# Mutating a minibinder against a DUF4160 protein

The target was a bacterial DUF4160 domain-containing protein.

Target sequence: MPTISMFYGIIIRMYCAPSEHEPPHIHAYYQEHKAILDIRKGELIAGNLPRKQLRLVLAWMEIHRDELLANWELAQRGETPFKIEPLK

Starting binder: MSSLVRNALRYLARGASEKAVKKYAWAALRANRSLEDEYPDAMDVLEVLARRPGRFPEWARRKFGEEGWEELREDYERFMRYLRSR

Predicted complex (target, then binder):
């Protein structure tokens, strides 16, 4: 599961395997916390993050939604996703 | 200007191959059909940079206007540095 971005102590990763049963999603890690977020809806699917970090990830996802969806498409086809600019 | 055009140039400027950037552009279009009018522009950007990279600023000004060129200028300059270092 490659890392596609990293900012403010948060690590963003994306699966590189076909997933016909799941919406486009990412994994976010912060300290001991792990979350799965829906790319299209911009909301938490599973796990948790502290409130500040969740807001940062959701904002970053909104800015980069087209890139995230393109990376998801590539990942479903077995291609390596591109790294995305960190949140500034 | 569209995020598709900007991101295509940005990925090239960071060393991605033309082939990889073409795959990105097609994947972006498949994921978001609203990019259909921007896909040809991204392909034109790749073609100009492959054939006449030094002519890109003039081409980009004509194609996207001065404002559009300014959005691309930093990544274009990074791309040219990348080319010269290779």
């Amino acid at each position: 599961m490659p890392t596609i971005s990293m900012f403010y102590g948060i690590i963003i990763r994306m699966y590189c395997a076909p997933s016909e049963h799941e919406p486009p999603h990412i994994h976010a890690y912060y300290q001991e916390h792990k979350a799965i977020l829906d790319i299209r809806k911009g909301e938490l699917i599973a796990g948790n993050l502290p409130r500040k970090q969740l807001r940062l990830v959701l904002a970053w996802m909104e800015i980069h939604r087209d890139e995230l969806l393109a990376n998801w498409e590539l990942a479903q086809r077995g291609e390596t996703p591109f790294k995305i600019e960190p949140l500034k | 200007m569209s995020s598709l055009v900007r991101n295509a140039l940005r990925y090239l400027a960071r060393g991605a191959s033309e082939k990889a950037v073409k795959k990105y552009a097609w994947a972006a279009l498949r994921a978001n059909r609203s990019l259909e009018d921007e896909y040809p522009d991204a392909m034109d950007v790749l073609e100009v940079l492959a054939r006449r990279p030094g002519r890109f600023p003039e081409w980009a000004r004509r194609k996207f206007g001065e404002e559009g060129w300014e959005e691309l200028r930093e990544d274009y300059e990074r791309f040219m540095r990348y080319l010269r270092s290779r």

Every structure and outcome here was computed by a prediction model, and none was measured.

## Candidate 1

The binder mutation was alanine 20 to arginine, in helix 2, where alanine had only grazed target Phe82. Predicted affinity rose sharply, and this became the reference. Arg20 lay against Phe82 and hydrogen-bonded to the backbone of target Thr80, suggesting that its long stem and polar tip both helped. Binder Tyr24 also gained contact with target Leu74.

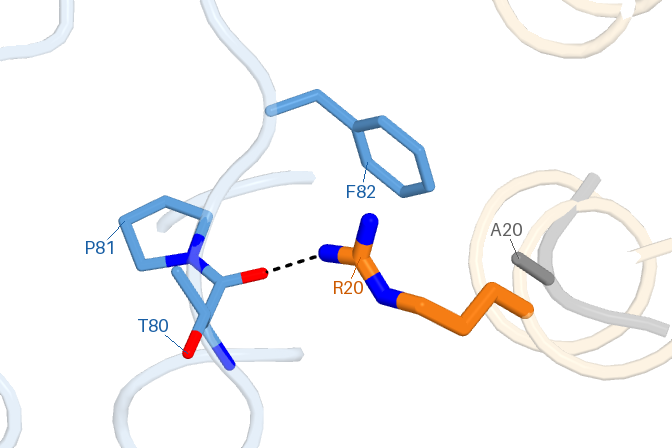
Alanine 20 to arginine, with the old side chain gray, the new one orange, and target Thr80, Pro81 and Phe82 blue. Throughout, dashed lines are the polar contacts of just the one model drawn; the text counts only contacts that most of the models share.

## Candidate 2

Tyrosine 24 to isoleucine replaced a helix 2 ring resting on target Glu67, Ala70, Leu74 and Phe82. It was predicted to weaken binding greatly, and the reference stood. The binder could not be placed reliably, probably because a short, branched side chain could not span this largely nonpolar patch.

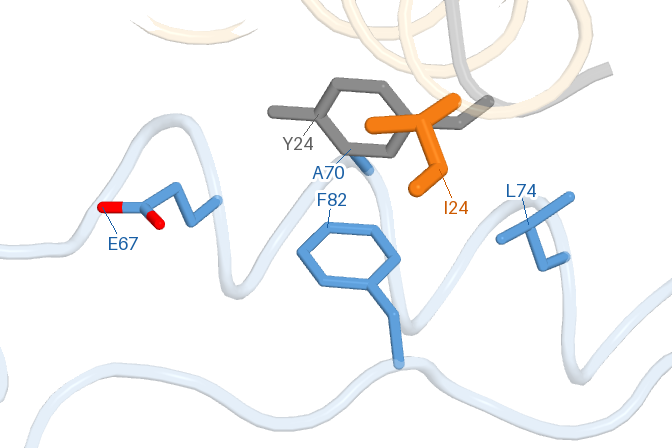
Tyrosine 24 to isoleucine, with target Glu67, Ala70, Leu74 and Phe82.

## Candidate 3

This candidate combined asparagine 7 to histidine, tyrosine 11 to phenylalanine and tyrosine 24 to aspartate. Asn7 had grazed target Glu67, Tyr11 had hydrogen-bonded to it, and Tyr24 had covered the nonpolar patch. The modelled result was a large loss of binding. No dependable pose emerged; burying a charge at position 24 was a plausible cause.

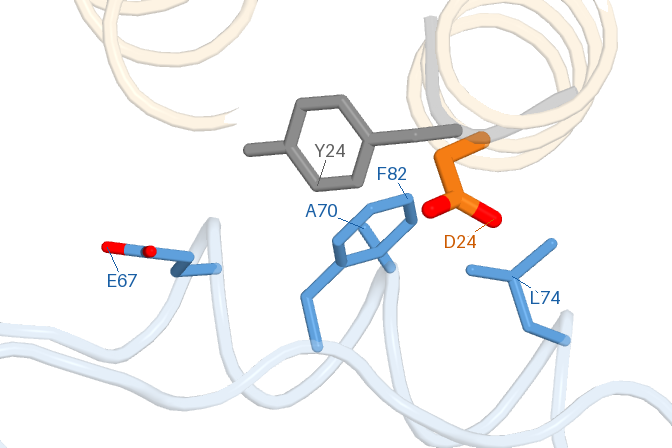
Tyrosine 24 to aspartate, overlaid on the earlier pose, with target Glu67, Ala70, Leu74 and Phe82.

## Candidate 4

The mutations were arginine 14 to serine, arginine 30 to serine and leucine 35 to isoleucine. The arginines had formed salt bridges with target Glu85 and Glu73, respectively, while Leu35 had grazed target Asp66. Predicted binding went down. Ser30 hydrogen-bonded to target Arg77, and binder Arg10 paired with target Glu67 and Glu85, but these gains apparently did not offset the lost bridges.

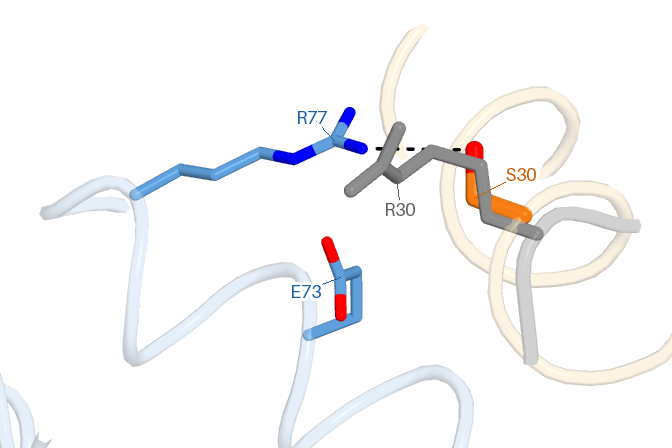
Arginine 30 to serine, with target Glu73 and Arg77.

## Candidate 5

Arginine 10 to phenylalanine came with arginine 20 to leucine and alanine 27 to leucine. Arg10 had touched target Glu85; Arg20, target Thr80 and Phe82; and Ala27, target Ala70, Glu73 and Leu74. The prediction was strongly unfavorable. Docking became uncertain, perhaps because Leu20 lacked a hydrogen-bonding tip or Leu27 crowded the target helix.

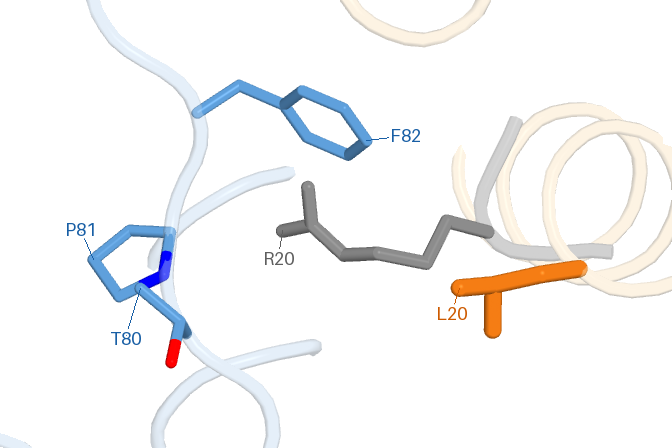
Arginine 20 to leucine, overlaid on the earlier pose, with target Thr80, Pro81 and Phe82.

## Candidate 6

The mutations were serine 3 to arginine, tyrosine 11 to phenylalanine and tryptophan 26 to glutamate. Only Tyr11, in helix 1, had made substantial contact, with target Glu67 and Phe82. Predicted affinity rose, and all three mutations entered the reference. Phe11 kept the ring packing on Phe82 without the hydrogen bond to Glu67, Arg3 just reached Glu67, and Glu26 made no lasting contact. These contacts did not explain the gain.

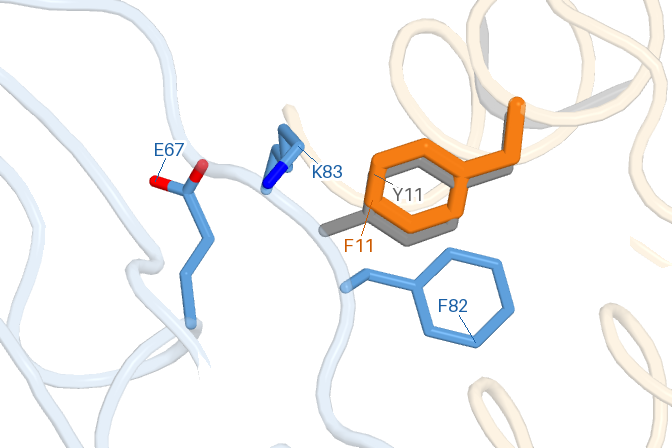
Tyrosine 11 to phenylalanine, with target Glu67, Phe82 and Lys83.

## Candidate 7

This candidate carried arginine 20 to alanine, tyrosine 24 to phenylalanine and tyrosine 39 to phenylalanine. Arg20 and Tyr24 had both met target Phe82; Tyr39, in helix 3, had no stable contact. The set was predicted to weaken binding. Phe24 still covered the nonpolar patch, whereas Ala20 lost the bond to target Thr80. Given candidate 1, that reversion was the likeliest cause.

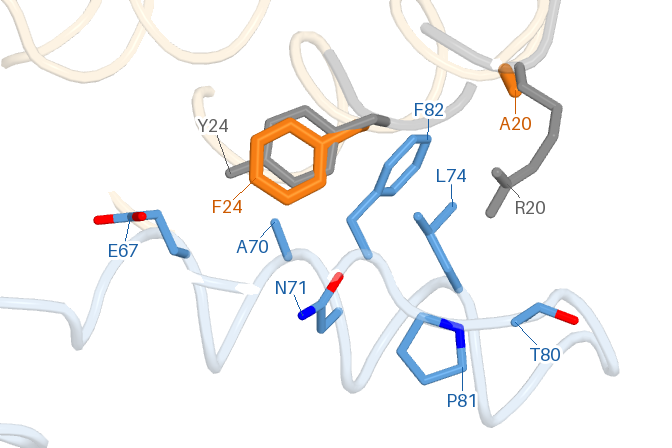
Tyrosine 24 to phenylalanine and arginine 20 to alanine, with target Ala70, Leu74, Thr80 and Phe82.

## Candidate 8

Helix 2 received valine 21 to leucine, tyrosine 24 to lysine and alanine 27 to lysine. Val21 had skimmed target Phe82, and the other two had rested on target Ala70 and Leu74. The computed result was a large loss of binding. No reliable complex formed, plausibly because two charges now faced nonpolar surface.

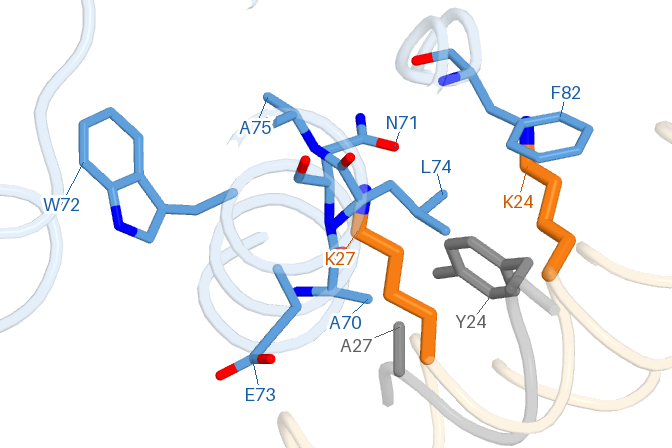
Tyrosine 24 and alanine 27 to lysine, overlaid on the earlier pose, with target Ala70, Leu74 and Phe82.

## Candidate 9

The mutations were arginine 10 to proline, arginine 20 to lysine and asparagine 32 to methionine. Arg10 had touched target Glu85, while Arg20 and Asn32 had hydrogen-bonded to target Thr80 and Asp66, respectively. Predicted binding fell steeply. The pose was unresolved. Proline may have disrupted helix 1, so lysine could not be judged separately.

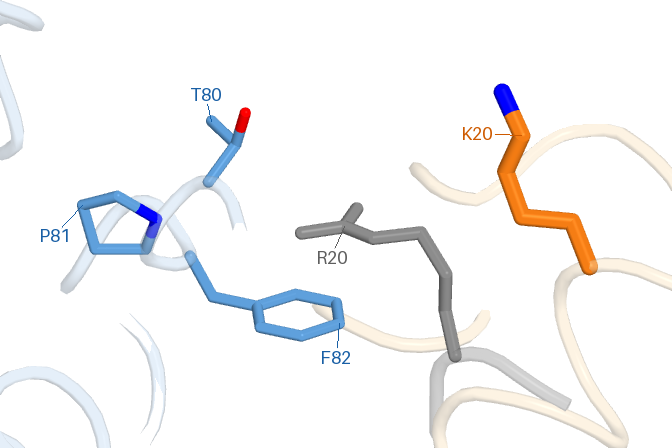
Arginine 20 to lysine, overlaid on the earlier pose, with target Thr80, Pro81 and Phe82.

## Candidate 10

Helix 1 received arginine 10 to asparagine, phenylalanine 11 to leucine and arginine 14 to leucine. Both arginines had met target Glu85, and Phe11 had met target Phe82. The prediction was strongly unfavorable. Leu11 still reached Phe82, but contact with Glu85 nearly vanished. Losing the ring, the two positive charges, or both could have been responsible.

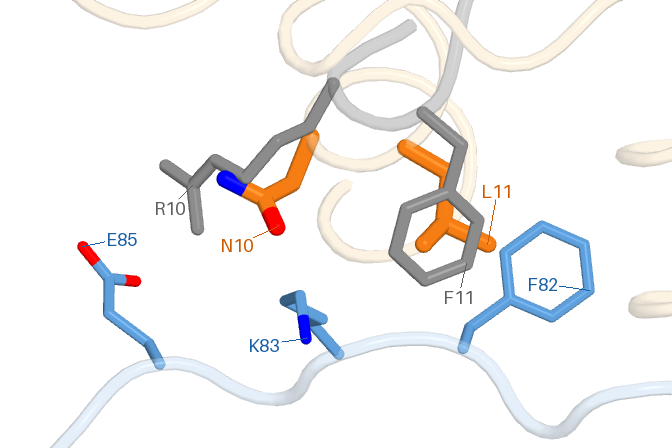
Phenylalanine 11 to leucine and arginine 10 to asparagine, with target Phe82, Lys83 and Glu85.

## Candidate 11

Phenylalanine 11 to methionine came with arginine 20 to leucine and alanine 28 to tryptophan. The first two sites had contacted target Phe82, and Ala28 had grazed target Ala70. Predicted affinity dropped sharply. Met11 and Leu20 still touched Phe82, and Trp28 reached target Asp66, Glu67 and Ala70. The extra packing apparently could not replace the Phe11 ring and Arg20's hydrogen bond.

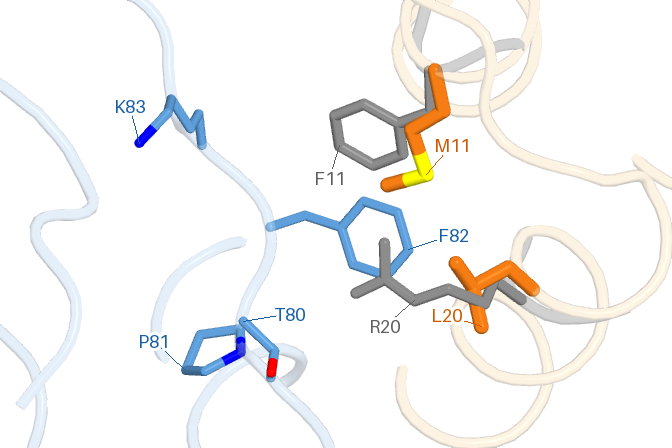
Arginine 20 to leucine and phenylalanine 11 to methionine, with target Thr80, Pro81, Phe82 and Lys83.

## Candidate 12

Arginine 14 to glycine replaced a helix 1 residue that had formed a salt bridge with target Glu85. It was predicted to leave binding about unchanged, and the reference was kept. Gly14 made no stable contact, so the bridge seemed dispensable, perhaps because exposed charges are already well satisfied by water.

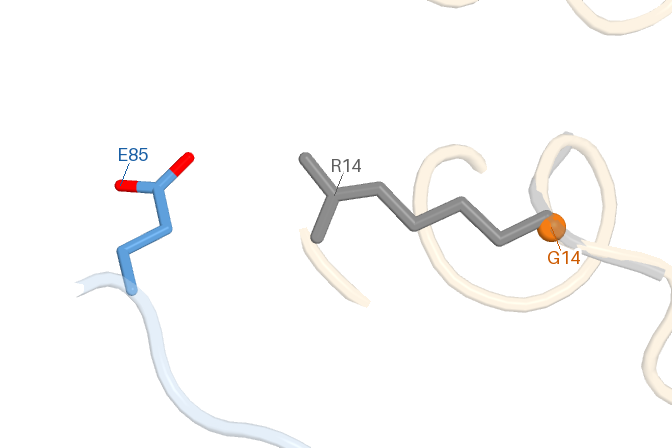
Arginine 14 to glycine, with target Glu85.

## Candidate 13

The mutations were glutamate 18 to tyrosine, alanine 31 to methionine and proline 40 to methionine. Only Ala31, in helix 2, had steadily touched the target, at Leu69. The modelled result was improved binding, and all three joined the reference. Met31 spanned target Leu69 and Glu73, and binder Ala27 and Arg30 also settled against Glu73. Fuller packing was a likely reason, though Tyr18 and Met40 may have helped indirectly.

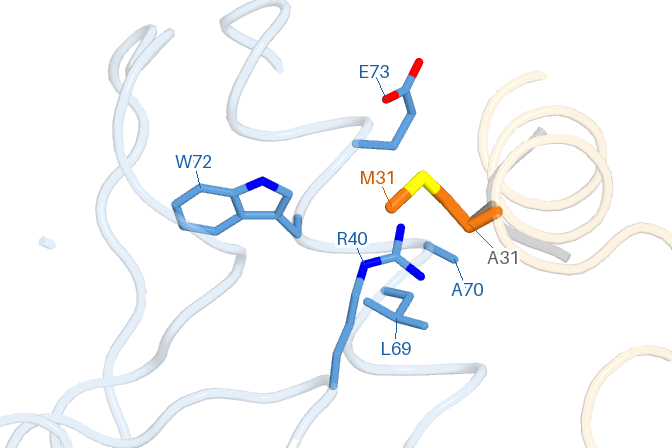
Alanine 31 to methionine, with target Leu69, Ala70, Trp72 and Glu73.

## Candidate 14

Arginine 20 to isoleucine replaced the residue contacting target Phe82 and the Thr80 backbone. Predicted binding went down greatly. No trustworthy pose remained. Isoleucine's side chain could not donate the hydrogen bond, and since alanine here had still allowed docking, its branched shape may also have fitted poorly.

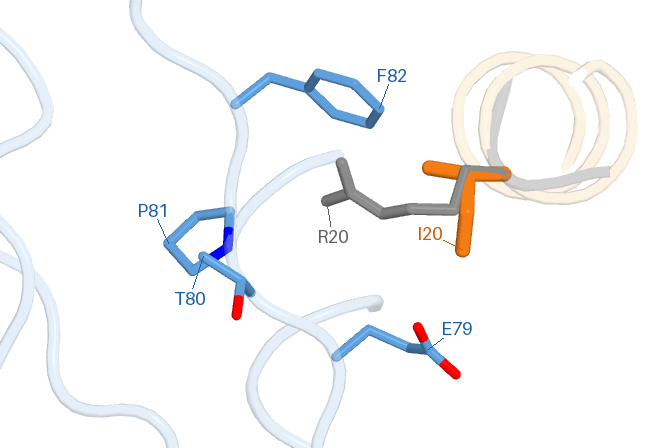
Arginine 20 to isoleucine, overlaid on the earlier pose, with target Glu79, Thr80, Pro81 and Phe82.

## Candidate 15

This candidate combined arginine 3 to alanine, asparagine 7 to threonine and lysine 23 to glutamate. In the reference, Arg3 and Asn7 both bonded to target Glu67, and Lys23 paired with target Glu79. The prediction was strongly unfavorable. Both bonds to Glu67 disappeared and Glu23 sat near Glu79, probably turning attraction into repulsion.

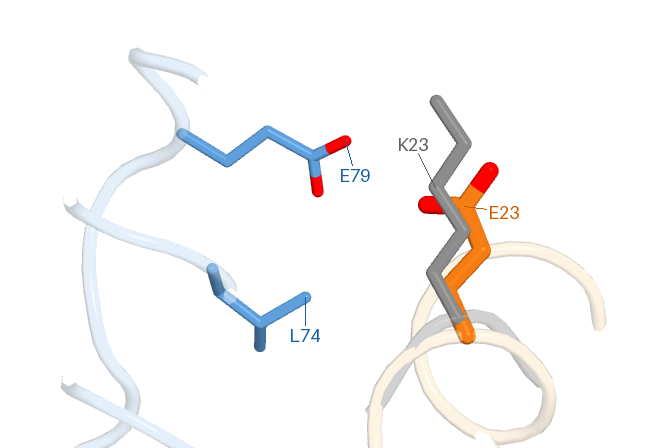
Lysine 23 to glutamate, with target Leu74 and Glu79.

## Candidate 16

Helix 2 received lysine 23 to glutamate, tyrosine 24 to alanine and arginine 30 to glycine. These had engaged the target's Glu79, nonpolar patch and Glu73, respectively. Predicted affinity fell sharply. Placement was unreliable, plausibly because the central ring and two salt bridges went together.

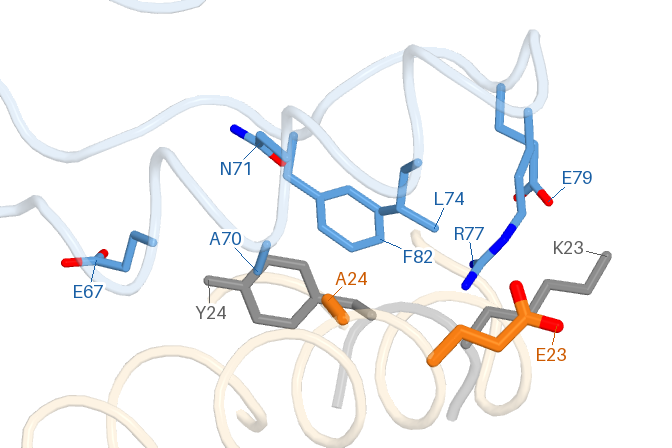
Tyrosine 24 to alanine and lysine 23 to glutamate, with target Ala70, Leu74, Glu79 and Phe82.

## Candidate 17

The mutations were asparagine 7 to histidine, tyrosine 24 to threonine and leucine 35 to tyrosine. The original residues had met the target's Glu67, nonpolar patch and Asp66, respectively. The set was predicted to weaken binding greatly. As in every candidate lacking a ring at position 24, the pose was uncertain, making Thr24 the main suspect.

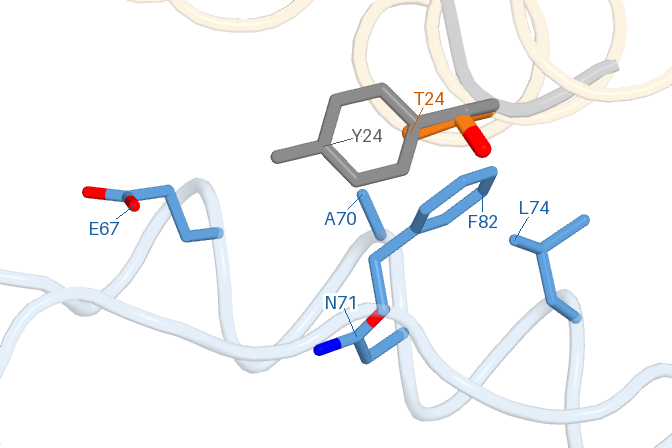
Tyrosine 24 to threonine, overlaid on the earlier pose, with target Glu67, Ala70, Leu74 and Phe82.

## Candidate 18

Alanine 16 to methionine came with arginine 20 to threonine and leucine 35 to methionine. Loop residue Ala16 and Arg20 had both touched target Phe82, and Leu35 had touched target Asp66. The computed result was a large loss of binding. The binder found no convincing position, perhaps because Thr20 was too short to reach the target backbone or Met16 crowded Phe82.

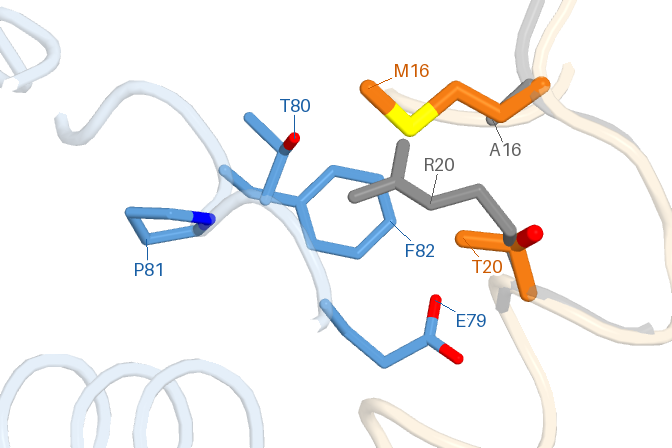
Arginine 20 to threonine and alanine 16 to methionine, overlaid on the earlier pose, with target Thr80 and Phe82.

## Candidate 19

The mutations were phenylalanine 11 to methionine, arginine 30 to tyrosine and asparagine 32 to lysine, at sites facing target Phe82, Glu73 and Asp66, respectively. Predicted binding dropped steeply, and the reference stood. Each new residue kept its partner, but the salt bridge to Glu73 was lost while Lys32 formed one with Asp66. The contacts left the size of the loss unexplained, though candidates 10 and 11 had also fared badly without a ring at position 11.

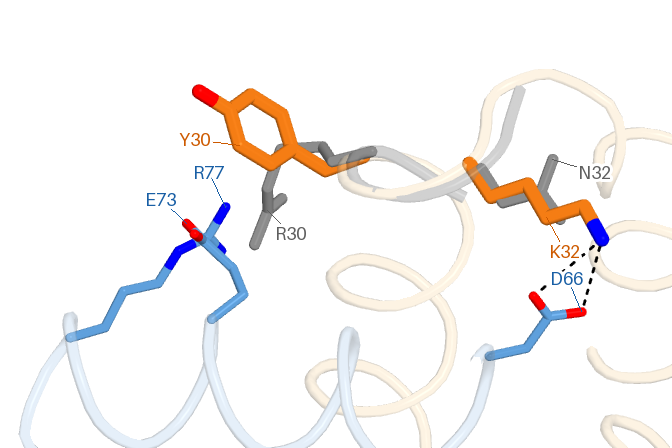
Arginine 30 to tyrosine and asparagine 32 to lysine, with target Asp66, Glu73 and Arg77.

## What the predictions favored

Candidate 13 was best overall, with predicted binding far better than at the start. It carried Arg3, Phe11, Tyr18, Arg20, Glu26, Met31 and Met40.

Final binder: MSRLVRNALRFLARGASYKRVKKYAEAALRMNRSLEDEYMDAMDVLEVLARRPGRFPEWARRKFGEEGWEELREDYERFMRYLRSR

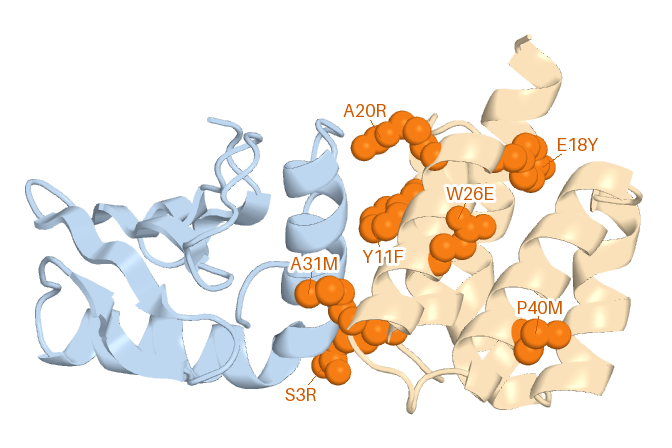
The final complex, with the target pale blue, the binder pale orange and side chains differing from the start as orange spheres.

The predictions favored covering target Ala70, Leu74 and Phe82. Single mutations gave the clearest support to two binder residues: Tyr24, whose ring spanned that patch, and Arg20, which combined packing on Phe82 with a hydrogen bond to the target's Thr80 backbone. Combined mutations suggested an aromatic ring at binder position 11, small residues at 16 and 27, and methionine at 31.

Around this core, the predictions favored positive or polar partners for the target's acids: binder Arg3 and Asn7 for Glu67, Arg10 for Glu85, Lys23 for Glu79, Arg30 for Glu73 and Asn32 for Asp66. None of these was tested alone, and the dispensable Arg14 showed that a salt bridge need not matter. The predictions argued against nonaromatic residues at 24, replacing Arg20 and, less directly, a negative charge at 23.